# Substitutions in an antibody Fv modelled against a Streptomyces S1 motif protein

The starting design was an antibody Fv that sat with both chains against an S1 motif domain-containing protein from Streptomyces. All structures and binding effects described here were computed rather than measured.

Target sequence, possibly one domain of the protein: MTTEQSWEGAKRTYPLGSVAQGRVKDRFPYGVFLELDDAPGVNGFLDLVSYNPDGTLNDPEIPPVPLPQVGDRVEGVVADHVDRDRQIRIRVGPPFWES

Starting design: VH: EVQLVQSGAEVKKPGSSVKVSCKASGGTFSRYNFSWVRQAPGQGLEWMGGIIRFLDAINYAQKFQGRVTITADESTSTAYMELSSLRSEDTAVYYCARDDENGGLWFESWGQGTLVTVSS VL: NFMLTQPHSVSESPGKTVTISCTRSSGSIGSFNVYWYQQRPGSAPTTVIYRNDKRPSGVPDRFSGSIDSSSNSASLTISGLKTEDEADYYCQSYADTDPALVFGGGTKLTVL

Predicted structure:
Amino acid sequence: MTTEQSWEGAKRTYPLGSVAQGRVKDRFPYGVFLELDDAPGVNGFLDLVSYNPDGTLNDPEIPPVPLPQVGDRVEGVVADHVDRDRQIRIRVGPPFWES
Amino acid sequence: EVQLVQSGAEVKKPGSSVKVSCKASGGTFSRYNFSWVRQAPGQGLEWMGGIIRFLDAINYAQKFQGRVTITADESTSTAYMELSSLRSEDTAVYYCARDDENGGLWFESWGQGTLVTVSS
Amino acid sequence: NFMLTQPHSVSESPGKTVTISCTRSSGSIGSFNVYWYQQRPGSAPTTVIYRNDKRPSGVPDRFSGSIDSSSNSASLTISGLKTEDEADYYCQSYADTDPALVFGGGTKLTVL
Repeated sequence: MTTEQSWEGAKRTYPLGSVAQGRVKDRFPYGVFLELDDAPGVNGFLDLVSYNPDGTLNDPEIPPVPLPQVGDRVEGVVADHVDRDRQIRIRVGPPFWES
Repeated sequence: EVQLVQSGAEVKKPGSSVKVSCKASGGTFSRYNFSWVRQAPGQGLEWMGGIIRFLDAINYAQKFQGRVTITADESTSTAYMELSSLRSEDTAVYYCARDDENGGLWFESWGQGTLVTVSS
Repeated sequence: NFMLTQPHSVSESPGKTVTISCTRSSGSIGSFNVYWYQQRPGSAPTTVIYRNDKRPSGVPDRFSGSIDSSSNSASLTISGLKTEDEADYYCQSYADTDPALVFGGGTKLTVL
């Protein structure tokens, strides 16, 4: 299966708004890469502003929840398919701009 | 097989600038992160900065902020590093390095290195 | 930021096993992956371990990586030492608070 076929398959497996589960394979200050359970070899990505498990990210008086650690399990909602990077973008908790 | 081919050695005077090129082959150039790492004679590896594709950003190590400019030319699949206001302690081998196409910030492939000598 | 501290040099005989340590000065070693690079004299570095304990294609299985949370360190272990393993070895990880990569100071391995 070609890289492009795998990417197209991953988008079908993870439509926008669906629930995705995976494990953190690499961690950076700005986000984490996920190995997604049903699309091995296709990157999930959970960025810093999409990690809002307590719904408090828009409150400047509450410190942000730290990003998940390497090896942690993550469950979130598919927020975007980024074709250029072949990434399934994940959001955990509500978008920070909703109130 | 991925190859990163760098421009040739340069001899520079203090106060001048140098621009080192790194031409990449293999894979889709716009998907890879690229870093520049230098090594002074007899010394260890030092990260200078890099192109982070998925952030659409170029990051610089604090030590080099203001003196280094990292760019890329997509049409020629070439990354560049320019270091200005050169000093004798900038004498080093300058490496480019590329991640794997899956988007890590680790160095799967390295260029051959470019010796830059800064002498009066 | 933080430092990654490696021994300056290690030596061991052919056929034996050597372990090179990489100790993180602040933050947890387990919070970010550790990477290991080999640099033979006169050559560019090459990767021997990525994401703590994984080997790129073509790297012999006698190279292994590990993490020890109790000492806040990573280790590169090379078994069945060969003379071609004589090289400098660098660990690398990520800073907590800015998007910077940090290398350890390097370890010169001598195979006697």

Residues are numbered sequentially along each chain, not by an antibody scheme. The heavy chain covered an aromatic patch: its Phe54 lay against target Phe33 and Phe45, its Leu55 against target Tyr30, and its Leu105 against target Phe28, which also met light-chain Tyr94. Along a more polar edge, light-chain Asn33 and Tyr35 hydrogen-bonded to target Asp26, and light-chain Ser31 to target Gln69. Each variant was made from, and compared with, the best design so far, called the incumbent.

## Heavy-chain G103L

G103L was predicted to be harmless but no improvement, and was not kept. In CDR-H3, heavy-chain Gly103 had grazed target Phe33 and Asn43. Leucine found no lasting partner, so its added hydrophobic surface apparently went unused.

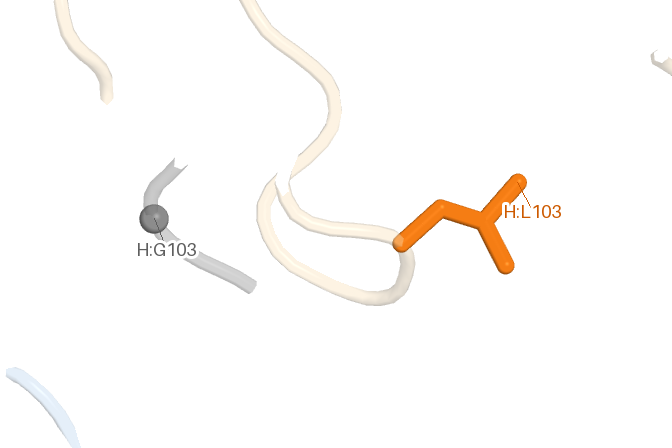
Heavy-chain G103L, with the old binder overlaid on the new pose, the old residue gray and the new orange; target residues, blue in close-ups, are too distant to appear. Each close-up shows one of several predicted models, with close polar atoms joined by dashes; the description keeps to bonds found in a majority of the models.

## Heavy-chain L55I

The predicted effect of L55I was neutral, and leucine stayed. Both isomers rested against target Tyr30 from CDR-H2, suggesting that this contact tolerated a shift in side-chain branching.

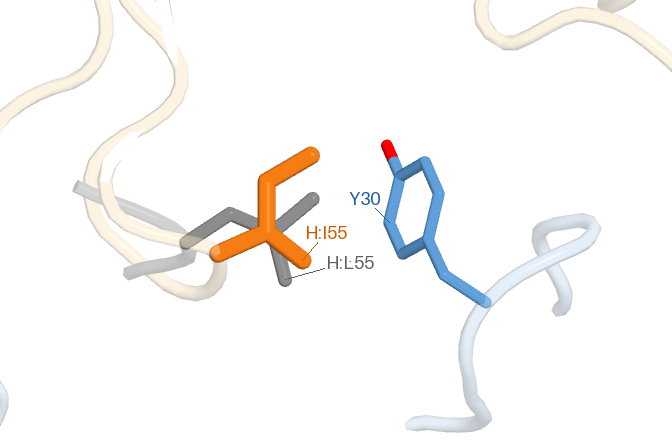
Heavy-chain L55I with target Tyr30.

## Light-chain F32N

F32N was predicted to improve binding, and the variant became the incumbent. In CDR-L1, light-chain Phe32 had leaned on target Arg27 and Phe28, whereas asparagine hydrogen-bonded to that arginine. A small amide plausibly suited this charged neighbour better than a bulky ring.

The heavy chain also gained contacts, its Ile52 with target Tyr30, its Phe54 with target Asp85 and its Leu105 with target Phe33, while its Arg31 stopped packing against target Arg86.

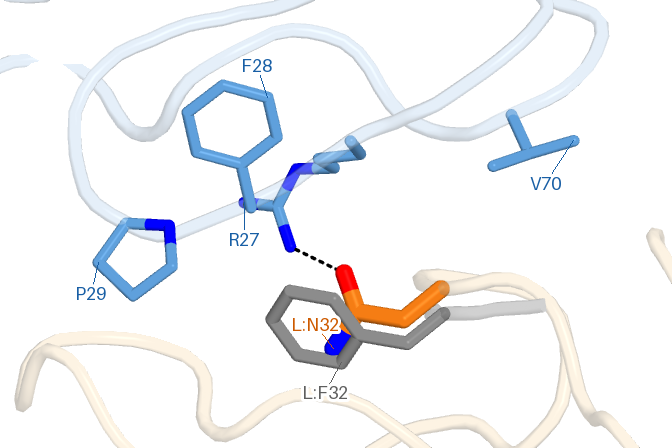
Light-chain F32N with target Arg27, Phe28, Pro29 and Val70.

## Light-chain P99F

P99F gave a far poorer predicted binder and was discarded. Light-chain Pro99 in CDR-L3 had touched target Tyr30, and phenylalanine reached target Phe28 as well. However, heavy-chain Ile52 lost target Tyr30, and light-chain Ser31 lost its packing with target Gln69 and its backbone hydrogen bond with target Val70. Replacing a compact, rigid proline with a large ring may have disturbed the fit elsewhere.

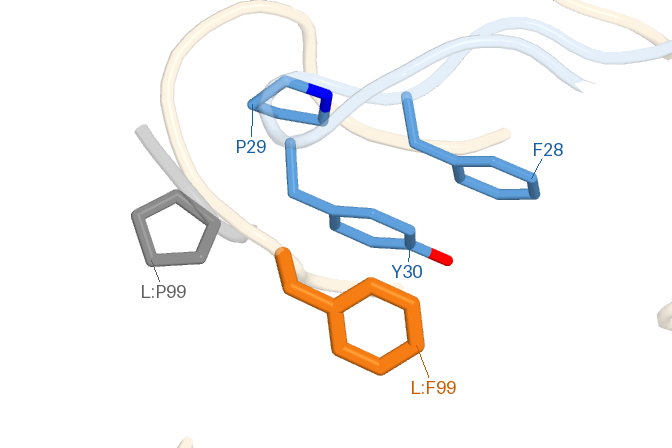
Light-chain P99F with target Phe28, Pro29 and Tyr30.

## Light-chain N52D

N52D was predicted to be very harmful and was not retained. Light-chain Asn52 in CDR-L2 had no persistent target contact, and the variant could not be placed reliably on the target, so contacts did not explain the result.

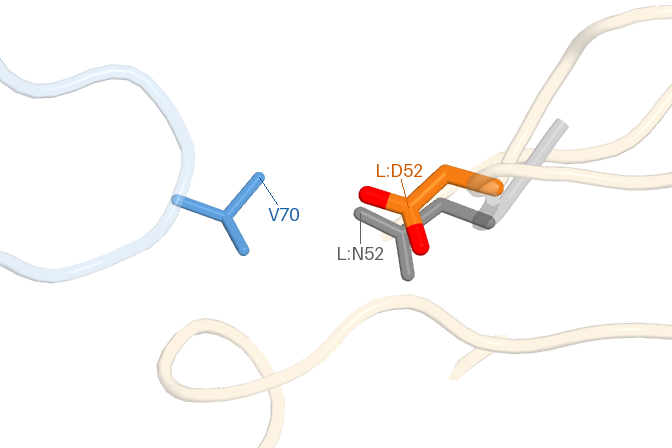
Light-chain N52D with target Val70.

## Heavy-chain G103M

G103M left predicted binding about level, and the incumbent stood. Glycine had brushed target Phe33, while methionine, like leucine before it, held no stable contact. Heavy-chain Asn102 lost its backbone hydrogen bond to target Asn43, and light-chain Arg51 shifted its packing from target Asp26 to Lys25, with no evident net cost.

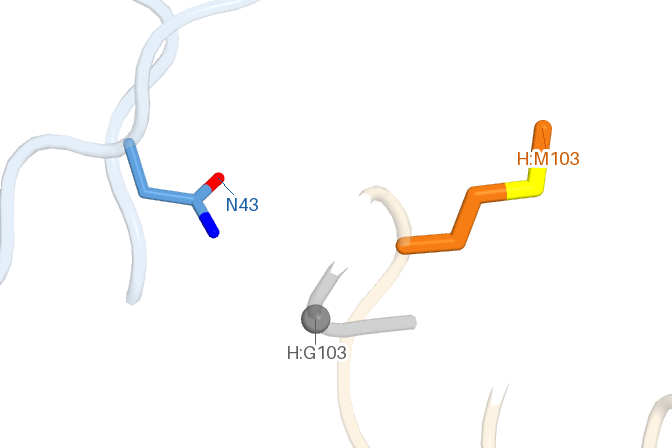
Heavy-chain G103M with target Asn43.

## Heavy-chain F54V

F54V was predicted to impair binding and was dropped. From CDR-H2, heavy-chain Phe54 had spanned target Phe28, Phe33, Phe45, Asp85 and Gln87. Valine kept target Phe33 and Phe45 and added Tyr30, but seemed too short to replace the ring's reach. Losses elsewhere included the hydrogen bond from light-chain Asn32 to target Arg27.

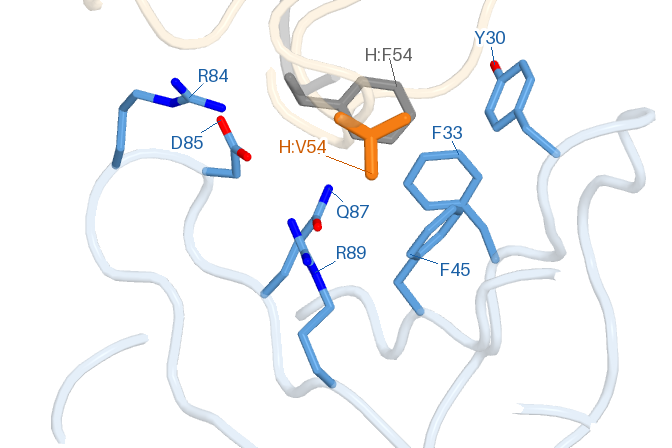
Heavy-chain F54V with target residues including Tyr30, Phe33, Phe45, Asp85 and Gln87.

## Heavy-chain R31N

R31N made little predicted difference and was not adopted. Heavy-chain Arg31 in CDR-H1 had placed its positive charge near that of target Arg86. Asparagine removed this potential repulsion but only skimmed target Arg84, apparently adding little of its own.

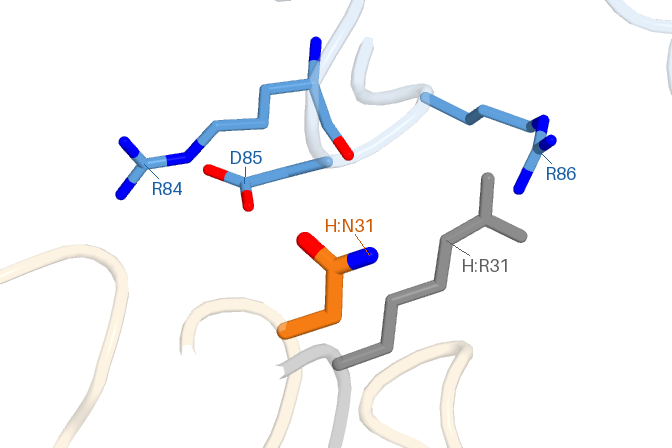
Heavy-chain R31N with target Arg84, Asp85 and Arg86.

## Light-chain D96S

The predicted effect of D96S was strongly negative, so aspartate remained. Light-chain Asp96 in CDR-L3 had formed a salt bridge with target Arg27, whereas serine merely grazed target Pro29. Among other shifts, heavy-chain Trp106 replaced heavy-chain Leu105 on target Phe28, and heavy-chain Ile52 left target Tyr30. Either the lost charge or the rearranged packing could have contributed.

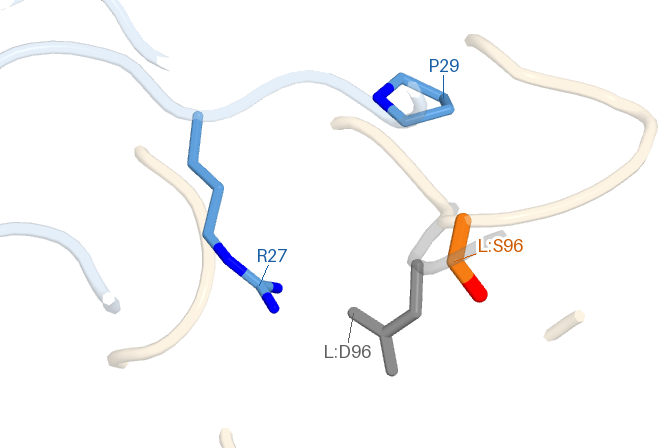
Light-chain D96S with target Arg27 and Pro29.

## Light-chain S31T

S31T produced a better predicted binder and joined F32N in the incumbent. Threonine preserved the CDR-L1 serine's hydrogen bond and packing with target Gln69, along with its backbone hydrogen bond to target Val70. It also packed against target Arg27, probably thanks to its extra methyl group. The salt bridge from light-chain Asp96 to that arginine disappeared, suggesting that the bridge alone had not explained the D96S result.

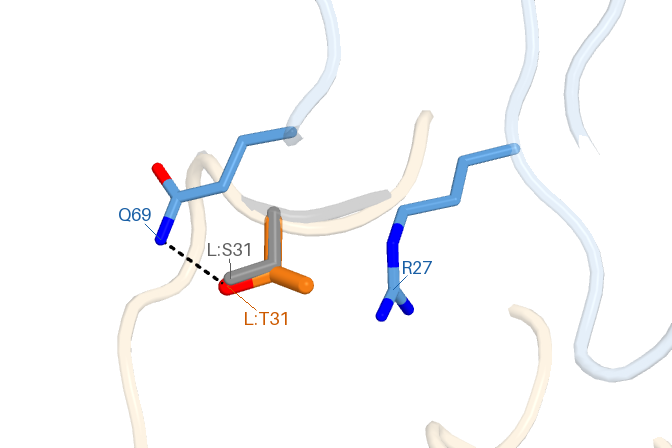
Light-chain S31T with target Arg27 and Gln69.

## Light-chain Y35E

Y35E was predicted to impair binding severely and was rejected. Light-chain Tyr35 in CDR-L1 had hydrogen-bonded to target Asp26; glutamate kept no regular target contact, and heavy-chain Leu105 lost target Phe33. A carboxylate cannot donate the hydrogen bond that the hydroxyl supplied, and it may also have been repelled by the aspartate.

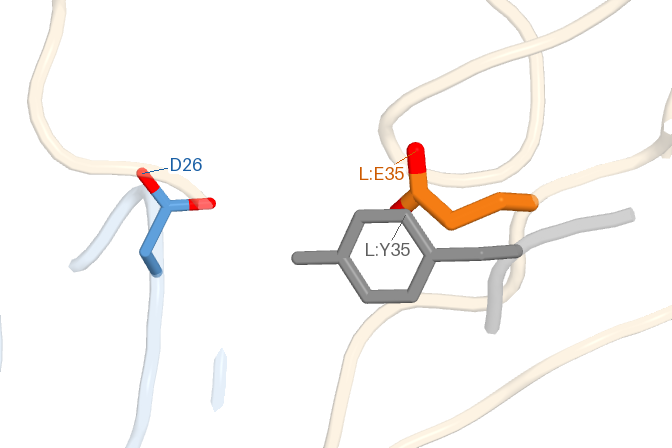
Light-chain Y35E with target Asp26.

## Light-chain Y94D

The Y94D variant was a much poorer predicted binder, leaving the incumbent in place. Light-chain Tyr94 in CDR-L3 had lain against target Phe28 and Pro29, and aspartate retained only the former. Heavy-chain Leu105 lost target Phe33, and light-chain Asn32 lost its hydrogen bond to target Arg27. A short, charged side chain was probably ill suited to this nonpolar surface.

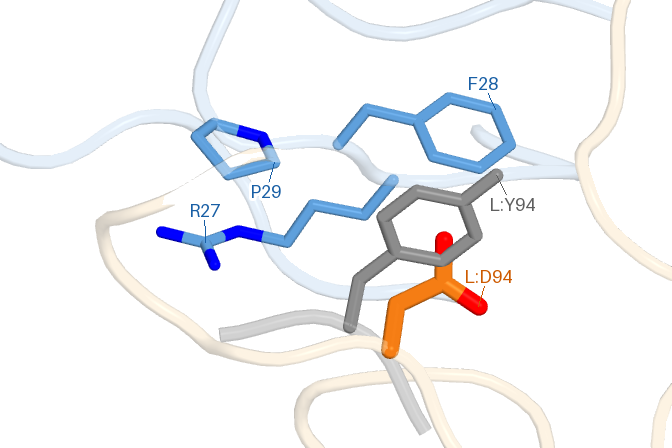
Light-chain Y94D with target Arg27, Phe28 and Pro29.

## Light-chain N32F

N32F, which restored the starting residue, had a large negative predicted effect and was not kept. Phenylalanine spread over target Arg27, Phe28 and Pro29 but gave up the hydrogen bond to the arginine. Neighbouring light-chain Thr31 also lost its backbone bond to target Val70. Together with F32N, this suggested that hydrogen bonding mattered more here than broader packing.

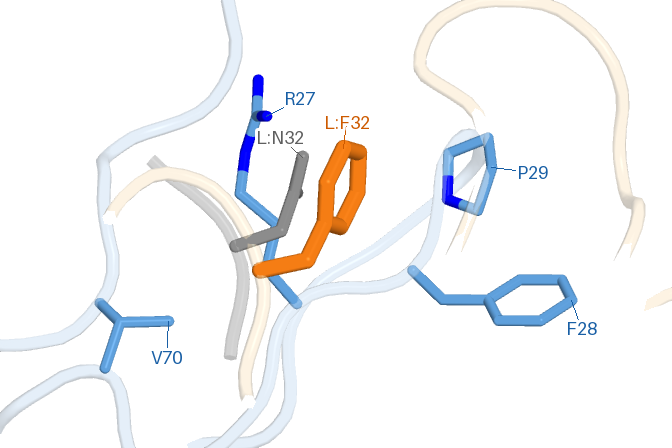
Light-chain N32F with target Arg27, Phe28, Pro29 and Val70.

## Heavy-chain D99G

D99G was predicted to be helpful and was carried forward with light-chain S31T+F32N. Neither aspartate nor glycine at this CDR-H3 position touched the target consistently. Elsewhere, heavy-chain Leu55 gained target Phe45 and heavy-chain Ala57 gained target Tyr30, while light-chain Arg51 lost a salt bridge to target Asp26. The benefit was presumably indirect: removing a charge or freeing the backbone may have let CDR-H2 settle onto the aromatic patch.

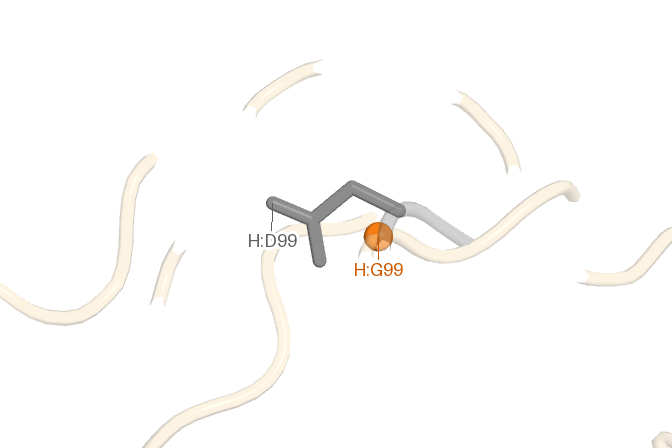
Heavy-chain D99G, with no target residue near enough to be drawn.

## Light-chain Y94K

Y94K was predicted to be highly harmful, and tyrosine stayed. Light-chain Tyr94 had rested on target Phe28, but the lysine variant yielded no trustworthy pose to inspect. With both charges faring badly here, loss of the aromatic ring was a plausible common cause.

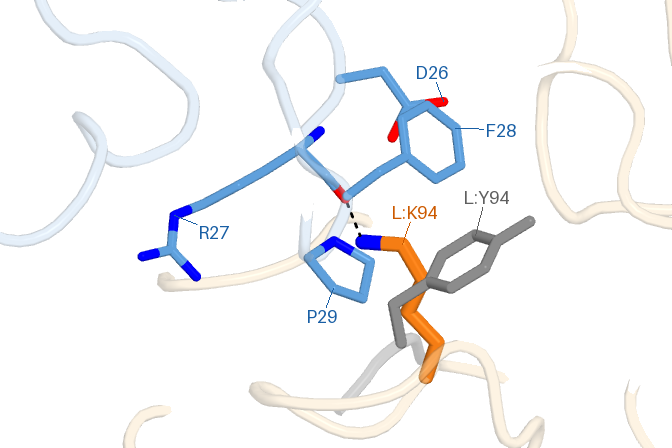
Light-chain Y94K with target Asp26, Arg27, Phe28 and Pro29.

## Light-chain Y35W

Y35W sharply impaired predicted binding and was set aside. Tryptophan scarcely reached target Asp26, to which tyrosine had hydrogen-bonded. Light-chain Arg51 regained its salt bridge with that aspartate, but the heavy chain shifted toward target Tyr30, losing contacts with target Phe28 and Phe45. Aromatic character alone seemed insufficient, and both substitutions at this position pointed to the placement of tyrosine's hydroxyl.

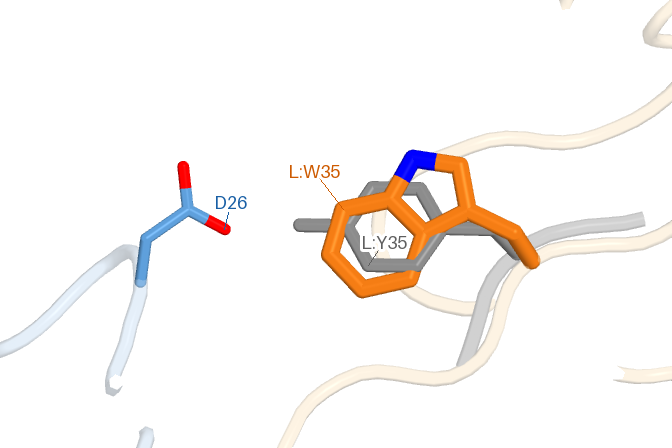
Light-chain Y35W with target Asp26.

## Light-chain G30V

G30V was predicted to be harmless, without displacing the incumbent. Glycine and valine both made only glancing contact with target Gln69 and Val70, consistent with a peripheral role for this CDR-L1 position.

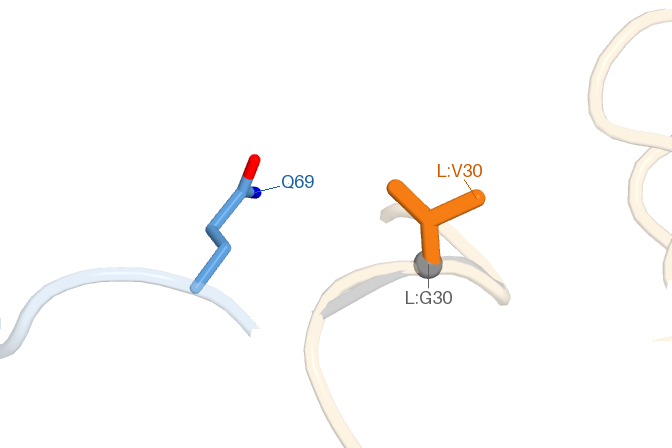
Light-chain G30V with target Gln69.

## Light-chain D98M

D98M yielded a far poorer predicted binder and was discarded. Both side chains only brushed target Pro29 from CDR-L3, so local contacts offered no explanation. Although heavy-chain Asp56 gained a salt bridge to target Arg84, heavy-chain Ile52 and Leu55 came off target Phe28, and the leucine also left target Phe45. The cost may have lain in this distant loss of packing.

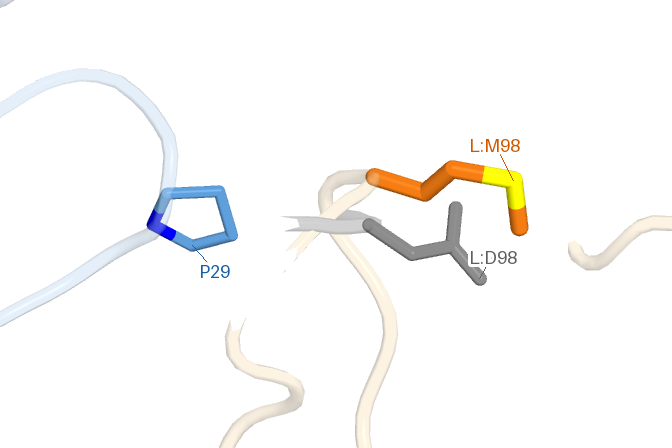
Light-chain D98M with target Pro29.

## Heavy-chain D99G with light-chain S31T+F32N

The best design overall combined heavy-chain D99G with light-chain S31T+F32N. It was a far better predicted binder than the starting design, and its interface was modelled with confidence.

Final design: VH: EVQLVQSGAEVKKPGSSVKVSCKASGGTFSRYNFSWVRQAPGQGLEWMGGIIRFLDAINYAQKFQGRVTITADESTSTAYMELSSLRSEDTAVYYCARGDENGGLWFESWGQGTLVTVSS VL: NFMLTQPHSVSESPGKTVTISCTRSSGSIGTNNVYWYQQRPGSAPTTVIYRNDKRPSGVPDRFSGSIDSSSNSASLTISGLKTEDEADYYCQSYADTDPALVFGGGTKLTVL

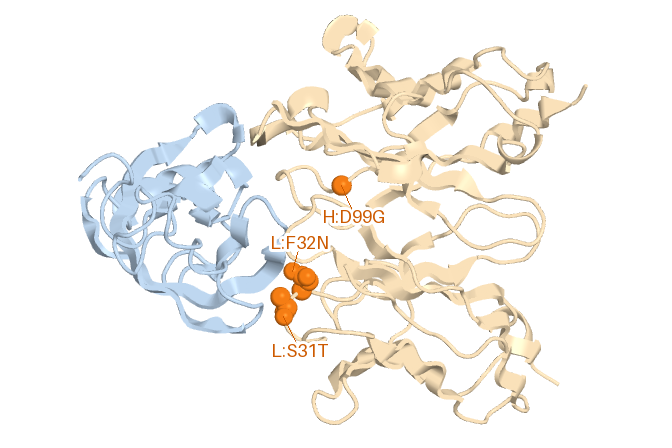
The whole final complex, with the target pale blue, the binder pale orange, and heavy-chain D99G and light-chain S31T+F32N as orange spheres.

## What the predictions favored

The predictions favored hydrophobic cover for target Phe28, Tyr30, Phe33 and Phe45. Aromatic rings were preferred at heavy-chain Phe54 and light-chain Tyr94, supported by aliphatic heavy-chain Ile52, Leu55 and Leu105 and by compact light-chain Pro99. Isoleucine served about as well as leucine at heavy-chain position 55.

Along the polar edge, they favored well-placed hydrogen-bonding groups: light-chain Thr31 for target Gln69, light-chain Asn32 for target Arg27, and light-chain Tyr35 for target Asp26, beside the untested light-chain Asn33. Residues with little direct contact in the final complex also mattered, with glycine preferred at heavy-chain position 99 and light-chain Asn52, Asp96 and Asp98 better retained.

The changes to avoid in the light chain were a charge at position 94, phenylalanine at 32 or 99, and glutamate or tryptophan at 35. In the heavy chain, shrinking Phe54 to valine was disfavored. Extra hydrophobic bulk at the margins, at heavy-chain position 103 or light-chain position 30, brought no predicted gain.